# Designing a nanobody against a CARD domain-containing protein

An aspartate stands out on one helix of the target, a CARD domain-containing protein, where it gathers hydrogen bonds from the starting nanobody's CDR2 loop. Nearby lie a nonpolar patch and a glutamate paired with binder arginines. All structures and outcomes here are computed, and none has been measured.

Target sequence: MNITEHSAEIPLNPSRQQLEHEKSLNMERVRKQLTDVNIRDLVPTLVARQVLRTYEMSTVYSKTDPDGQLDKLIELLRTRNHWLGPLIDALIRSGQTTVAENLLRHTQSEM

Starting nanobody: DVQLQASGGGSVQAGGSLRLSCVASQNISKFYGMGWYRQVPGSQRERVALISSTSVDYAGSVEGRFTISRDNAKNSIYLQMNNLKPEDSAVYYCRATSRKIYWGQGTQVTVSS

The two are predicted to dock like this:
């Protein structure tokens, strides 16, 4: 998504600050917050929010165990420019609001 | 950096309604989430309602009675509180999260029996 394009603002376009913040996050800490989440429940929202493509959805579902699904999801998220907002949406929609809040709290960082 | 102004608190009898408002000093579409929290003296702040880009959630104690909503054009979120109970009495705080967590000033809600 090109953030320098004009026109009416798309609410899902991240700012430069958000992109830099998301790149600075420790993905091992993110993984830890998701350990007990059913990863399969997150995927439809992540596809709808264009974090995952449809063919990537099948790569997550193809893992035979929860840790494998989580590892694949984390691998895919590391390659995206705007994934945290969609992940928060997915967690809330799947009934994992406490995880979403913890993730938001723990992604707040101070150098 | 980001300022949040909460308003709409007041005193009401049990069964009544109140509407809280929170206005942000910046475009709220840039937050990962916003929400309402409440605190009684001597306790930790507790989540009442959370709203993200497309999802909402409520504490079980307020579900069905409270409704969170967002108006991006006014940089605001709201909490419609219906069928209020004495145990809803608290200071209510607006929160927004991006790189940092921002809190608004509290607004007192008092529900008398």
């Amino acid at each position: 998504m090109n953030i320098t394009e004009h026109s009416a603002e798309i609410p899902l376009n991240p700012s430069r600050q958000q992109l830099e913040h998301e790149k600075s996050l420790n993905m091992e800490r993110v993984r830890k917050q998701l350990t007990d989440v059913n990863i399969r429940d997150l995927v439809p929202t992540l596809v709808a929010r264009q974090v995952l493509r449809t063919y990537e959805m099948s790569t997550v579902y193809s893992k035979t165990d929860p840790d494998g699904q989580l590892d694949k999801l984390i691998e895919l998220l590391r390659t995206r420019n705007h994934w945290l907002g969609p992940l928060i949406d997915a967690l809330i929609r799947s009934g994992q609001t406490t995880v979403a809040e913890n993730l938001l709290r723990h992604t707040q960082s101070e150098m | 950096d980001v300022q949040l102004q909460a308003s709409g608190g007041g005193s009401v009898q049990a069964g009544g309604s109140l509407r809280l408002s929170c206005v942000a000093s910046q475009n709220i579409s840039k937050f990962y989430g916003m929400g309402w929290y409440r605190q009684v003296p001597g306790s930790q702040r507790e989540r009442v309602a959370l709203i993200s880009s497309t999802s909402v959630d409520y504490a079980g104690s307020v579900e069905g009675r409270f409704t969170i909503s967002r108006d991006n054009a006014k940089n605001s979120i709201y909490l419609q509180m219906n069928n209020l109970k004495p145990e809803d009495s608290a200071v209510y705080y607006c929160r927004a999260t991006s790189r940092k967590i921002y809190w608004g000033q509290g607004t007192q809600v008092t529900v008398s029996s």

Numbering runs sequentially along each chain, with no antibody scheme. Every replacement is made in the binder, and each step is compared with the parent sequence, the best design so far.

## Step 1

Q: If built, would the CDR1 variant p.Lys30Asp bind better than the parent sequence?

A: Most likely yes, by a large predicted margin, and it is carried forward. Both residues make a backbone hydrogen bond to target Gln18, so the contacts do not explain why reversing the charge helps.

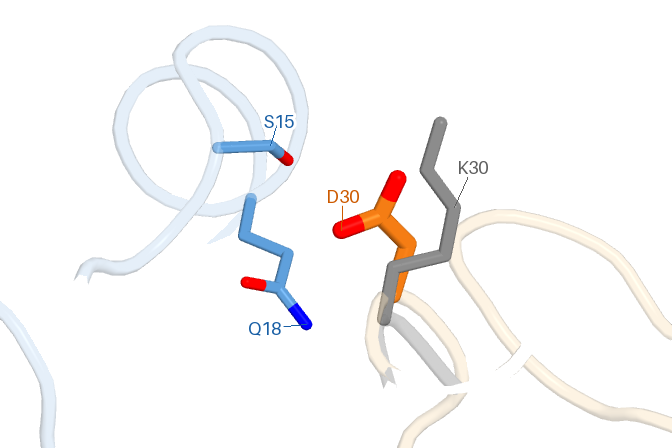
The p.Lys30Asp site, with the old side chain gray, the new one orange, and target Ser15 and Gln18 blue. Throughout, dashed lines are the polar contacts of just the one model drawn; the text goes by what most predictions agree on, which may be fewer bonds.

## Step 2

Q: How does p.Thr54Ile in CDR2 change binding?

A: It severely erodes predicted binding and is dropped. Threonine hydrogen-bonds to target Asp89 and Arg93 through both backbone and side chain, whereas the variant cannot be placed reliably. Isoleucine lacks the hydroxyl, which this particular parent sequence may depend on.

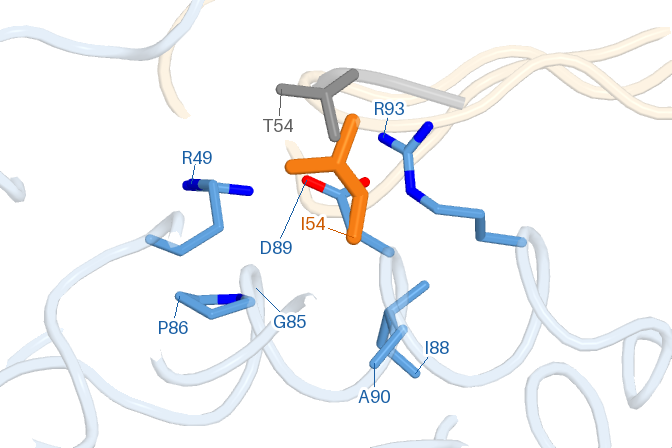
The p.Thr54Ile variant laid onto the parent's pose, near target Asp89 and Arg93.

## Step 3

Q: Which direction does binding move with p.Leu50Val in CDR2 plus p.Arg95Asn in CDR3?

A: Far downward in the prediction, so neither is kept. Binder Leu50 rests against target Ile92, and binder Arg95 forms a salt bridge with target Glu101. The variant has no dependable placement. Shorter nonpolar reach, lost charge or both could be responsible.

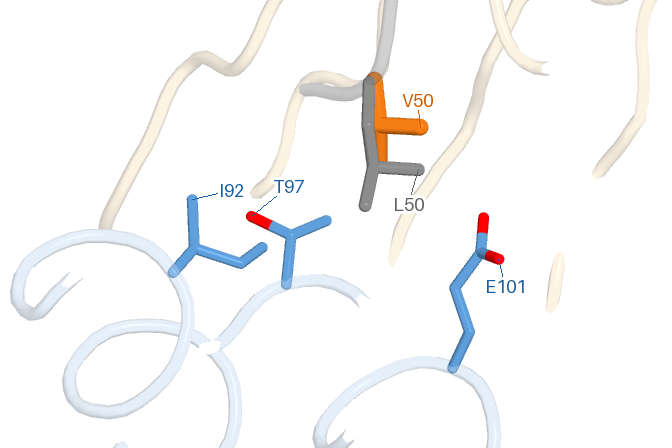
The p.Leu50Val replacement laid onto the parent's pose, near target Ile92, Thr97 and Glu101.

## Step 4

Q: Is p.Thr97Leu in CDR3 enhancing, neutral or detrimental to affinity?

A: Enhancing, as modelled, and it joins the parent sequence. Both side chains lie against target Leu104, a nonpolar partner that plausibly suits leucine better. The pose also shifts: among other changes, binder Tyr32 moves its hydrogen bond from target Glu22 to His21, and binder Ser55 gains bonds to target Asp89 as binder Ser53 loses its own.

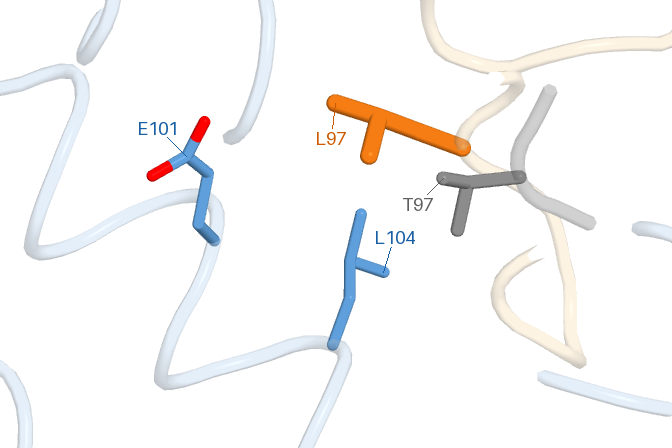
The p.Thr97Leu site with target Glu101 and Leu104.

## Step 5

Q: Do p.Phe31Glu in CDR1 and p.Leu97Lys in CDR3 together strengthen or weaken the complex?

A: They are predicted to weaken it greatly and are discarded. Binder Phe31 only grazes target Gln18, while binder Leu97 sits against target Leu104. No trustworthy pose emerges for the variant. A charge beside that target leucine may be costly, but the two effects cannot be separated.

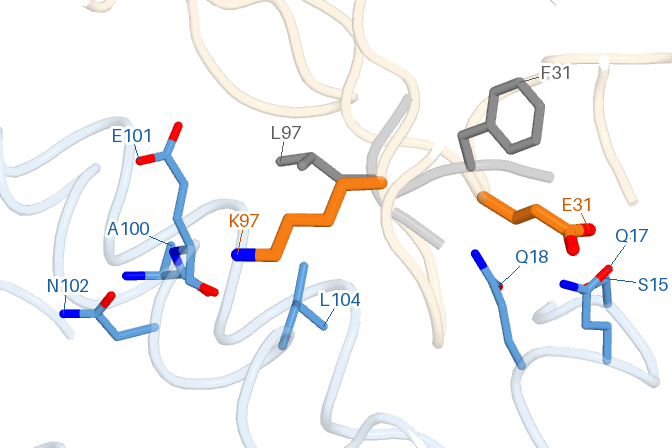
The p.Phe31Glu and p.Leu97Lys replacements laid onto the parent's pose, near target Gln18, Glu101 and Leu104.

## Step 6

Q: Tighter or looser binding after p.Ile101Leu in CDR3?

A: Tighter, by prediction, and the leucine stays. Isoleucine contacts target Arg105; leucine keeps that contact and also reaches target Glu101 and Leu104. Branching farther from the backbone seems to fit this helix end better. Binder Ser53 also regains its backbone hydrogen bond to target Asp89.

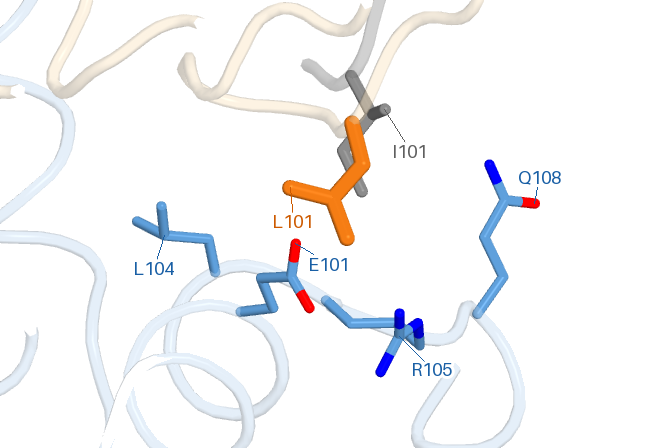
The p.Ile101Leu site with target Glu101, Leu104, Arg105 and Gln108.

## Step 7

Q: Built on the current parent sequence, would p.Thr54Ile beat it at binding?

A: Probably not; they are predicted to be even, and threonine stays. Isoleucine gives up the hydrogen bonds to target Arg93 and the side-chain bond to target Asp89. It retains the backbone bond to Asp89 and contact with target Ile10, and adds packing against target Arg49 and Asp89. The leucines adopted since step 2 may make the interface more tolerant of this trade.

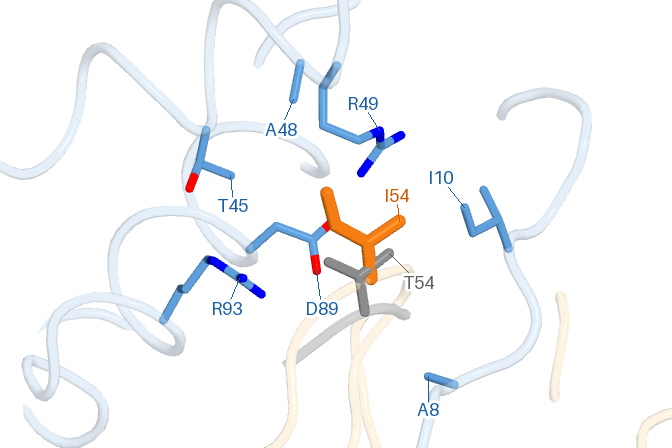
The p.Thr54Ile site with target Ile10, Arg49, Asp89 and Arg93.

## Step 8

Q: Briefly, what do p.Tyr32Glu in CDR1 and p.Ser52Val in CDR2 do to binding?

A: They sharply erode modelled binding and are rejected. Binder Tyr32 nestles among target Gln18, His21, Leu84, Gly85, Ile88 and Leu104, and binder Ser52 hydrogen-bonds to target Asp89. The variant's position is uncertain. Either a charge in a largely nonpolar site or the loss of serine's hydroxyl could hurt.

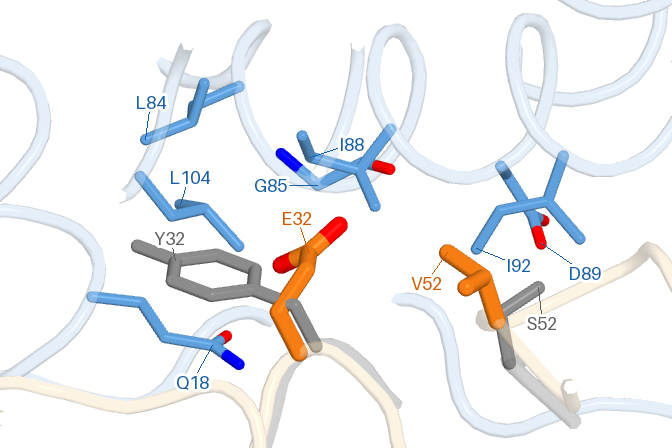
The p.Tyr32Glu and p.Ser52Val replacements laid onto the parent's pose, near target Leu84, Ile88, Asp89 and Leu104.

## Step 9

Q: Which way does binding move with p.Val56Tyr in CDR2?

A: Nowhere; predicted binding stays about flat, and valine remains. Valine merely brushes target Ile92, while tyrosine leans on target His6. That contact, outside the main site, apparently adds little.

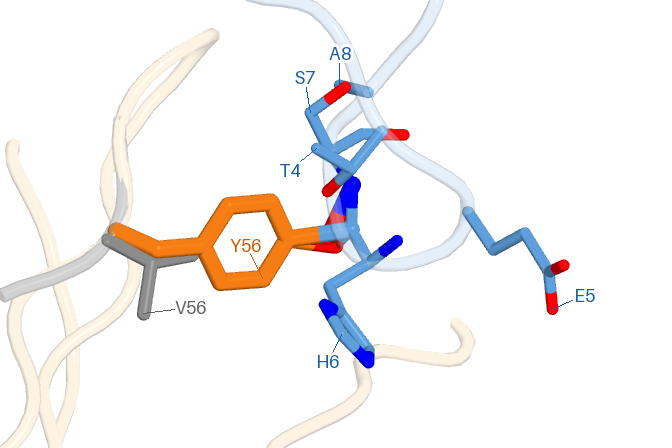
The p.Val56Tyr site with target Glu5, His6 and Ser7.

## Step 10

Q: Are p.Ser53Lys and p.Asp57Lys in CDR2 jointly enhancing, neutral or detrimental?

A: Enhancing for computed affinity, and both are carried forward. Binder Lys53 keeps serine's backbone bond to target Asp89, lies along target Ile10 and Leu12, and hydrogen-bonds to the backbone of target Pro11. Binder Lys57 trades aspartate's hydrogen bond to target Thr97 for packing against target Gly95 and Thr97. Lysine's long reach may help, though neither replacement can be credited alone.

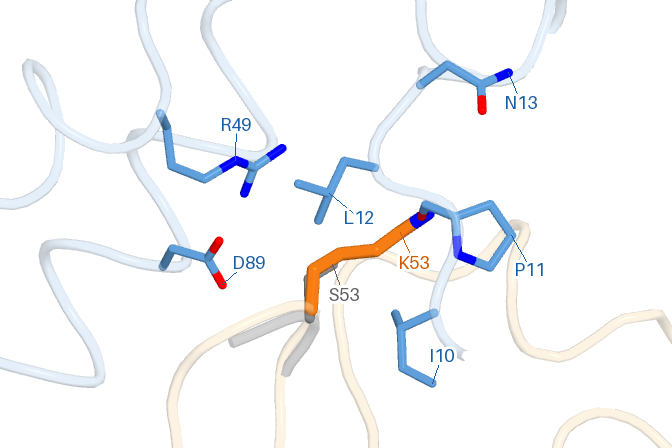
The p.Ser53Lys site with target Ile10, Pro11, Leu12 and Asp89.

## Step 11

Q: Does pairing p.Ile51Val in CDR2 with p.Leu97Asn in CDR3 strengthen or weaken the complex?

A: It weakens the modelled complex greatly, so the parent sequence stands. Binder Ile51 has no consistent target contact, while binder Leu97 presses against target Glu101 and Leu104. The variant finds no reliable pose. As in step 5, a polar residue at binder position 97 is a suspect, but the accompanying replacement could contribute.

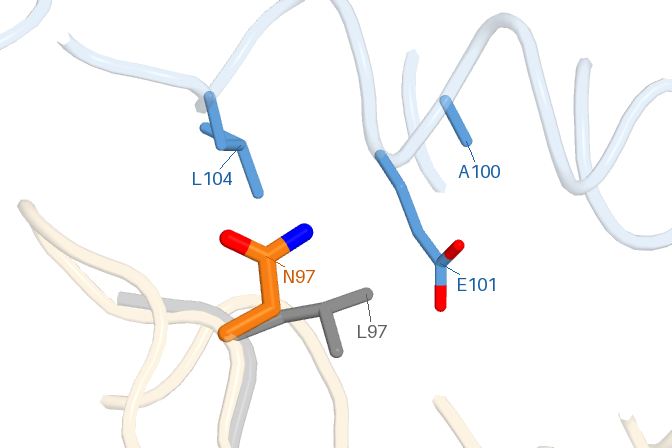
The p.Leu97Asn replacement laid onto the parent's pose, near target Ala100, Glu101 and Leu104.

## Step 12

Q: Tighter or looser after p.Lys100Val in CDR3?

A: Neither, really, in the prediction, and lysine is retained. Lysine skims target Leu104, and valine skims target Gln108. Elsewhere, binder Arg99 gains a hydrogen bond to target Ser24 while binder Leu97 loses contact with target Leu104, changes that may offset each other.

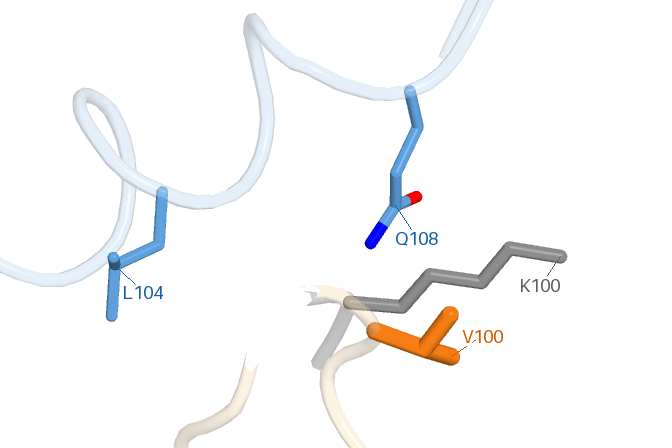
The p.Lys100Val site with target Leu104 and Gln108.

## Step 13

Q: If made, would the CDR1 variant p.Tyr32Leu outdo the parent sequence at binding?

A: Probably not; it is expected to fall far short and is set aside. Leucine still meets target Gly85, Ile88 and Leu104, but loses tyrosine's packing with target Gln18, His21 and Leu84 and its hydrogen bond to His21. The pose shifts, and binder Ser29 and Asp30 lose contacts too. Spanning these helices seems to take more than a nonpolar side chain of leucine's size.

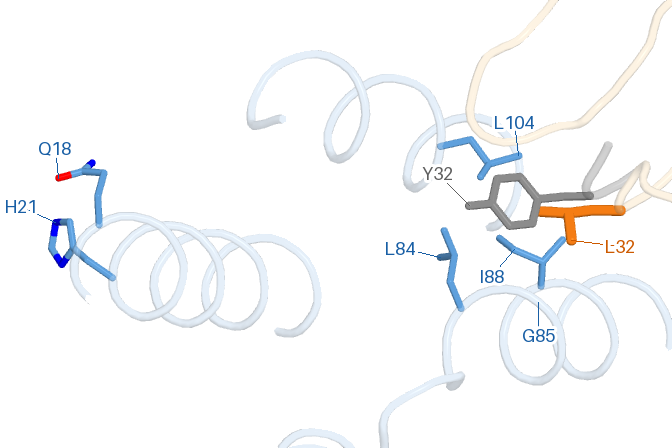
The p.Tyr32Leu site with target Gln18, His21, Leu84, Gly85, Ile88 and Leu104.

## Step 14

Q: In short, how does p.Val56Met in CDR2 affect binding?

A: It leaves predicted binding about as is and is not adopted. Methionine, like valine, hardly reaches target Ile92. Together with the tyrosine result, this suggests that the side chain here contributes little.

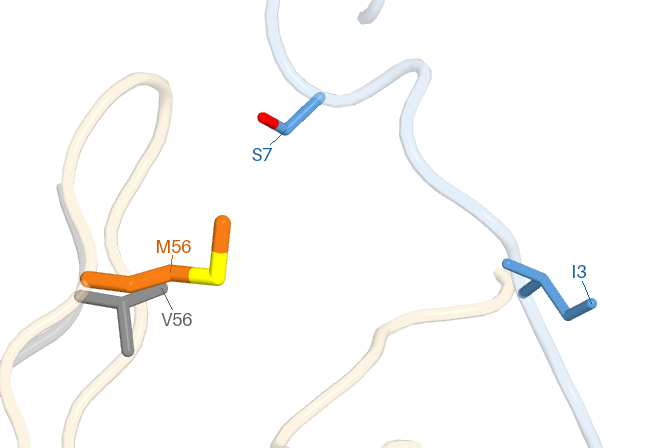
The p.Val56Met site with target Ile3 and Ser7.

## Step 15

Q: Where does binding go with p.Lys57Leu in CDR2 plus p.Arg99Pro in CDR3?

A: Steeply downward, as computed, and both are dropped. Lysine's packing against target Gly95 and Thr97 gives way to leucine's faint contact with target Ile92 and Thr97. Proline, like arginine, touches target His21 but may distort CDR3. Binder Thr54 and Ser55 also lose contacts with target Asp89. Either replacement could be the cause.

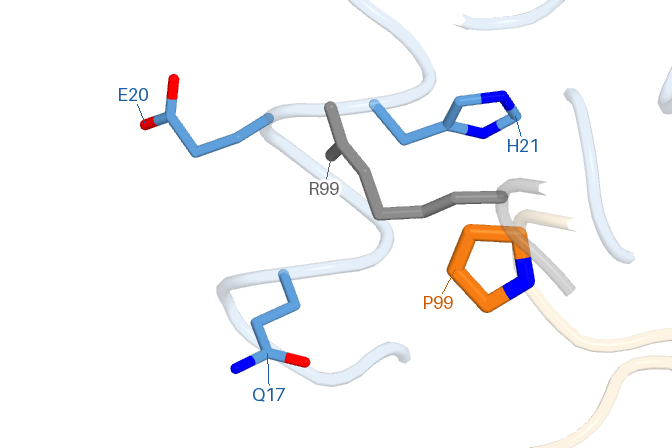
The p.Arg99Pro site with target Gln17, Glu20 and His21.

## Step 16

Q: How would you classify p.Arg95Asn alone in CDR3: enhancing, neutral or detrimental?

A: Detrimental to predicted affinity, so arginine stays. It forms a salt bridge with target Glu101, which the short, neutral asparagine scarcely reaches. That pairing appears to outweigh any repulsion between the binder's arginine and nearby target Arg105.

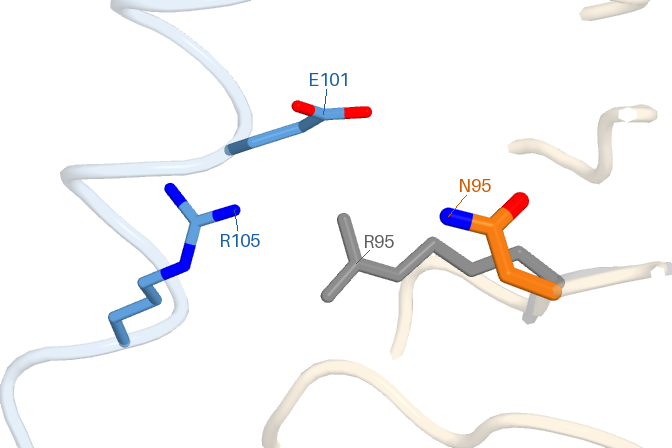
The p.Arg95Asn site with target Glu101 and Arg105.

## Step 17

Q: Does p.Arg95Asp in CDR3 strengthen or weaken the complex?

A: It is predicted to weaken it severely and is not kept. Arginine's salt bridge to target Glu101 is no longer possible, and the variant cannot be positioned with confidence. Setting an acid opposite that glutamate would explain a larger loss than with neutral asparagine.

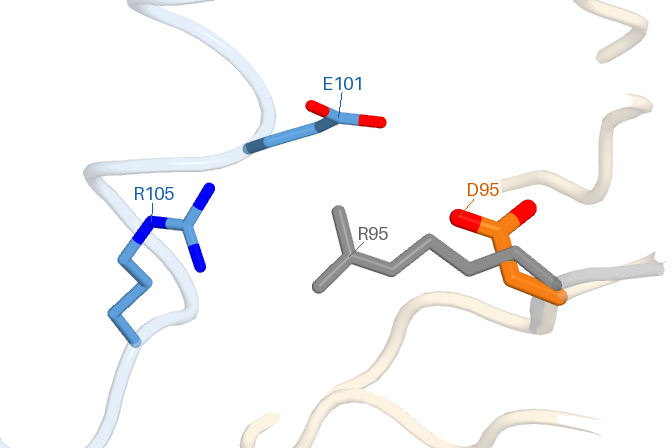
The p.Arg95Asp variant laid onto the parent's pose, near target Glu101 and Arg105.

## Step 18

Q: Is binding tighter or looser with p.Asp30Glu in CDR1?

A: Neither, really, as modelled, and aspartate remains. Glutamate preserves the backbone bond to target Gln18 and adds a hydrogen bond to target Ser15, without evident benefit. The shared negative charge may matter more than length.

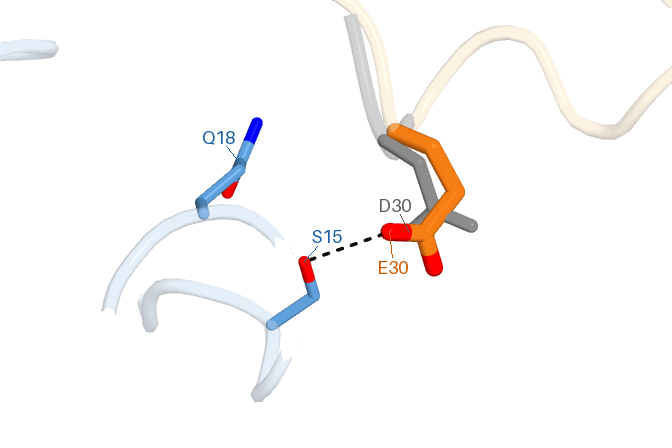
The p.Asp30Glu site with target Ser15 and Gln18.

## The resulting design

The best design carries p.Lys30Asp, p.Ser53Lys, p.Asp57Lys, p.Thr97Leu and p.Ile101Leu. It is predicted to bind far better than the starting nanobody, with a confidently modelled interface.

Final sequence: DVQLQASGGGSVQAGGSLRLSCVASQNISDFYGMGWYRQVPGSQRERVALISKTSVKYAGSVEGRFTISRDNAKNSIYLQMNNLKPEDSAVYYCRALSRKLYWGQGTQVTVSS

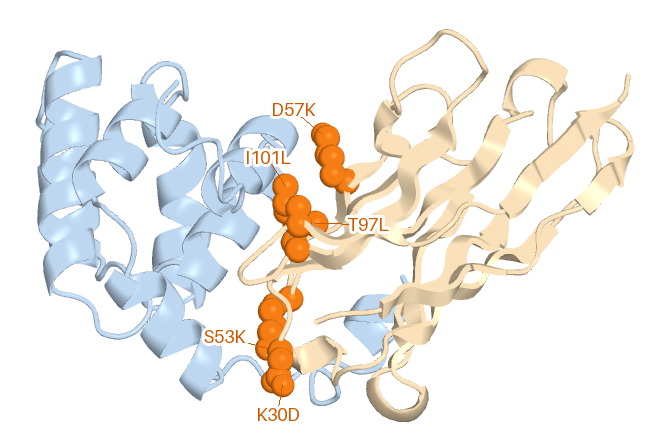
The whole final complex, with the target pale blue, the binder pale orange and the side chains that differ from the start as orange spheres.

## What this target wants from a binder

The predictions favor tyrosine at binder position 32, bridging target His21 and the nonpolar patch of Leu84, Ile88 and Leu104, and arginine at binder position 95, facing target Glu101. They favor leucines at binder positions 97 and 101, against target Glu101 and Leu104. Either acid serves at binder position 30, for reasons the contacts leave open.

In CDR2, the favored design surrounds target Asp89 with small hydroxyl-bearing residues at positions 52, 54 and 55, although isoleucine at 54 is tolerated once both CDR3 leucines are present. Lysines at binder positions 53 and 57 are favored as a pair, while positions 56 and 100 seem indifferent to the replacements tried.

The predictions disfavor shrinking binder Tyr32 to leucine and neutralizing or, especially, reversing the charge of binder Arg95. Glutamate at binder position 32, polar side chains at 97 and proline at 99 also look worth avoiding, though that evidence comes only from paired replacements.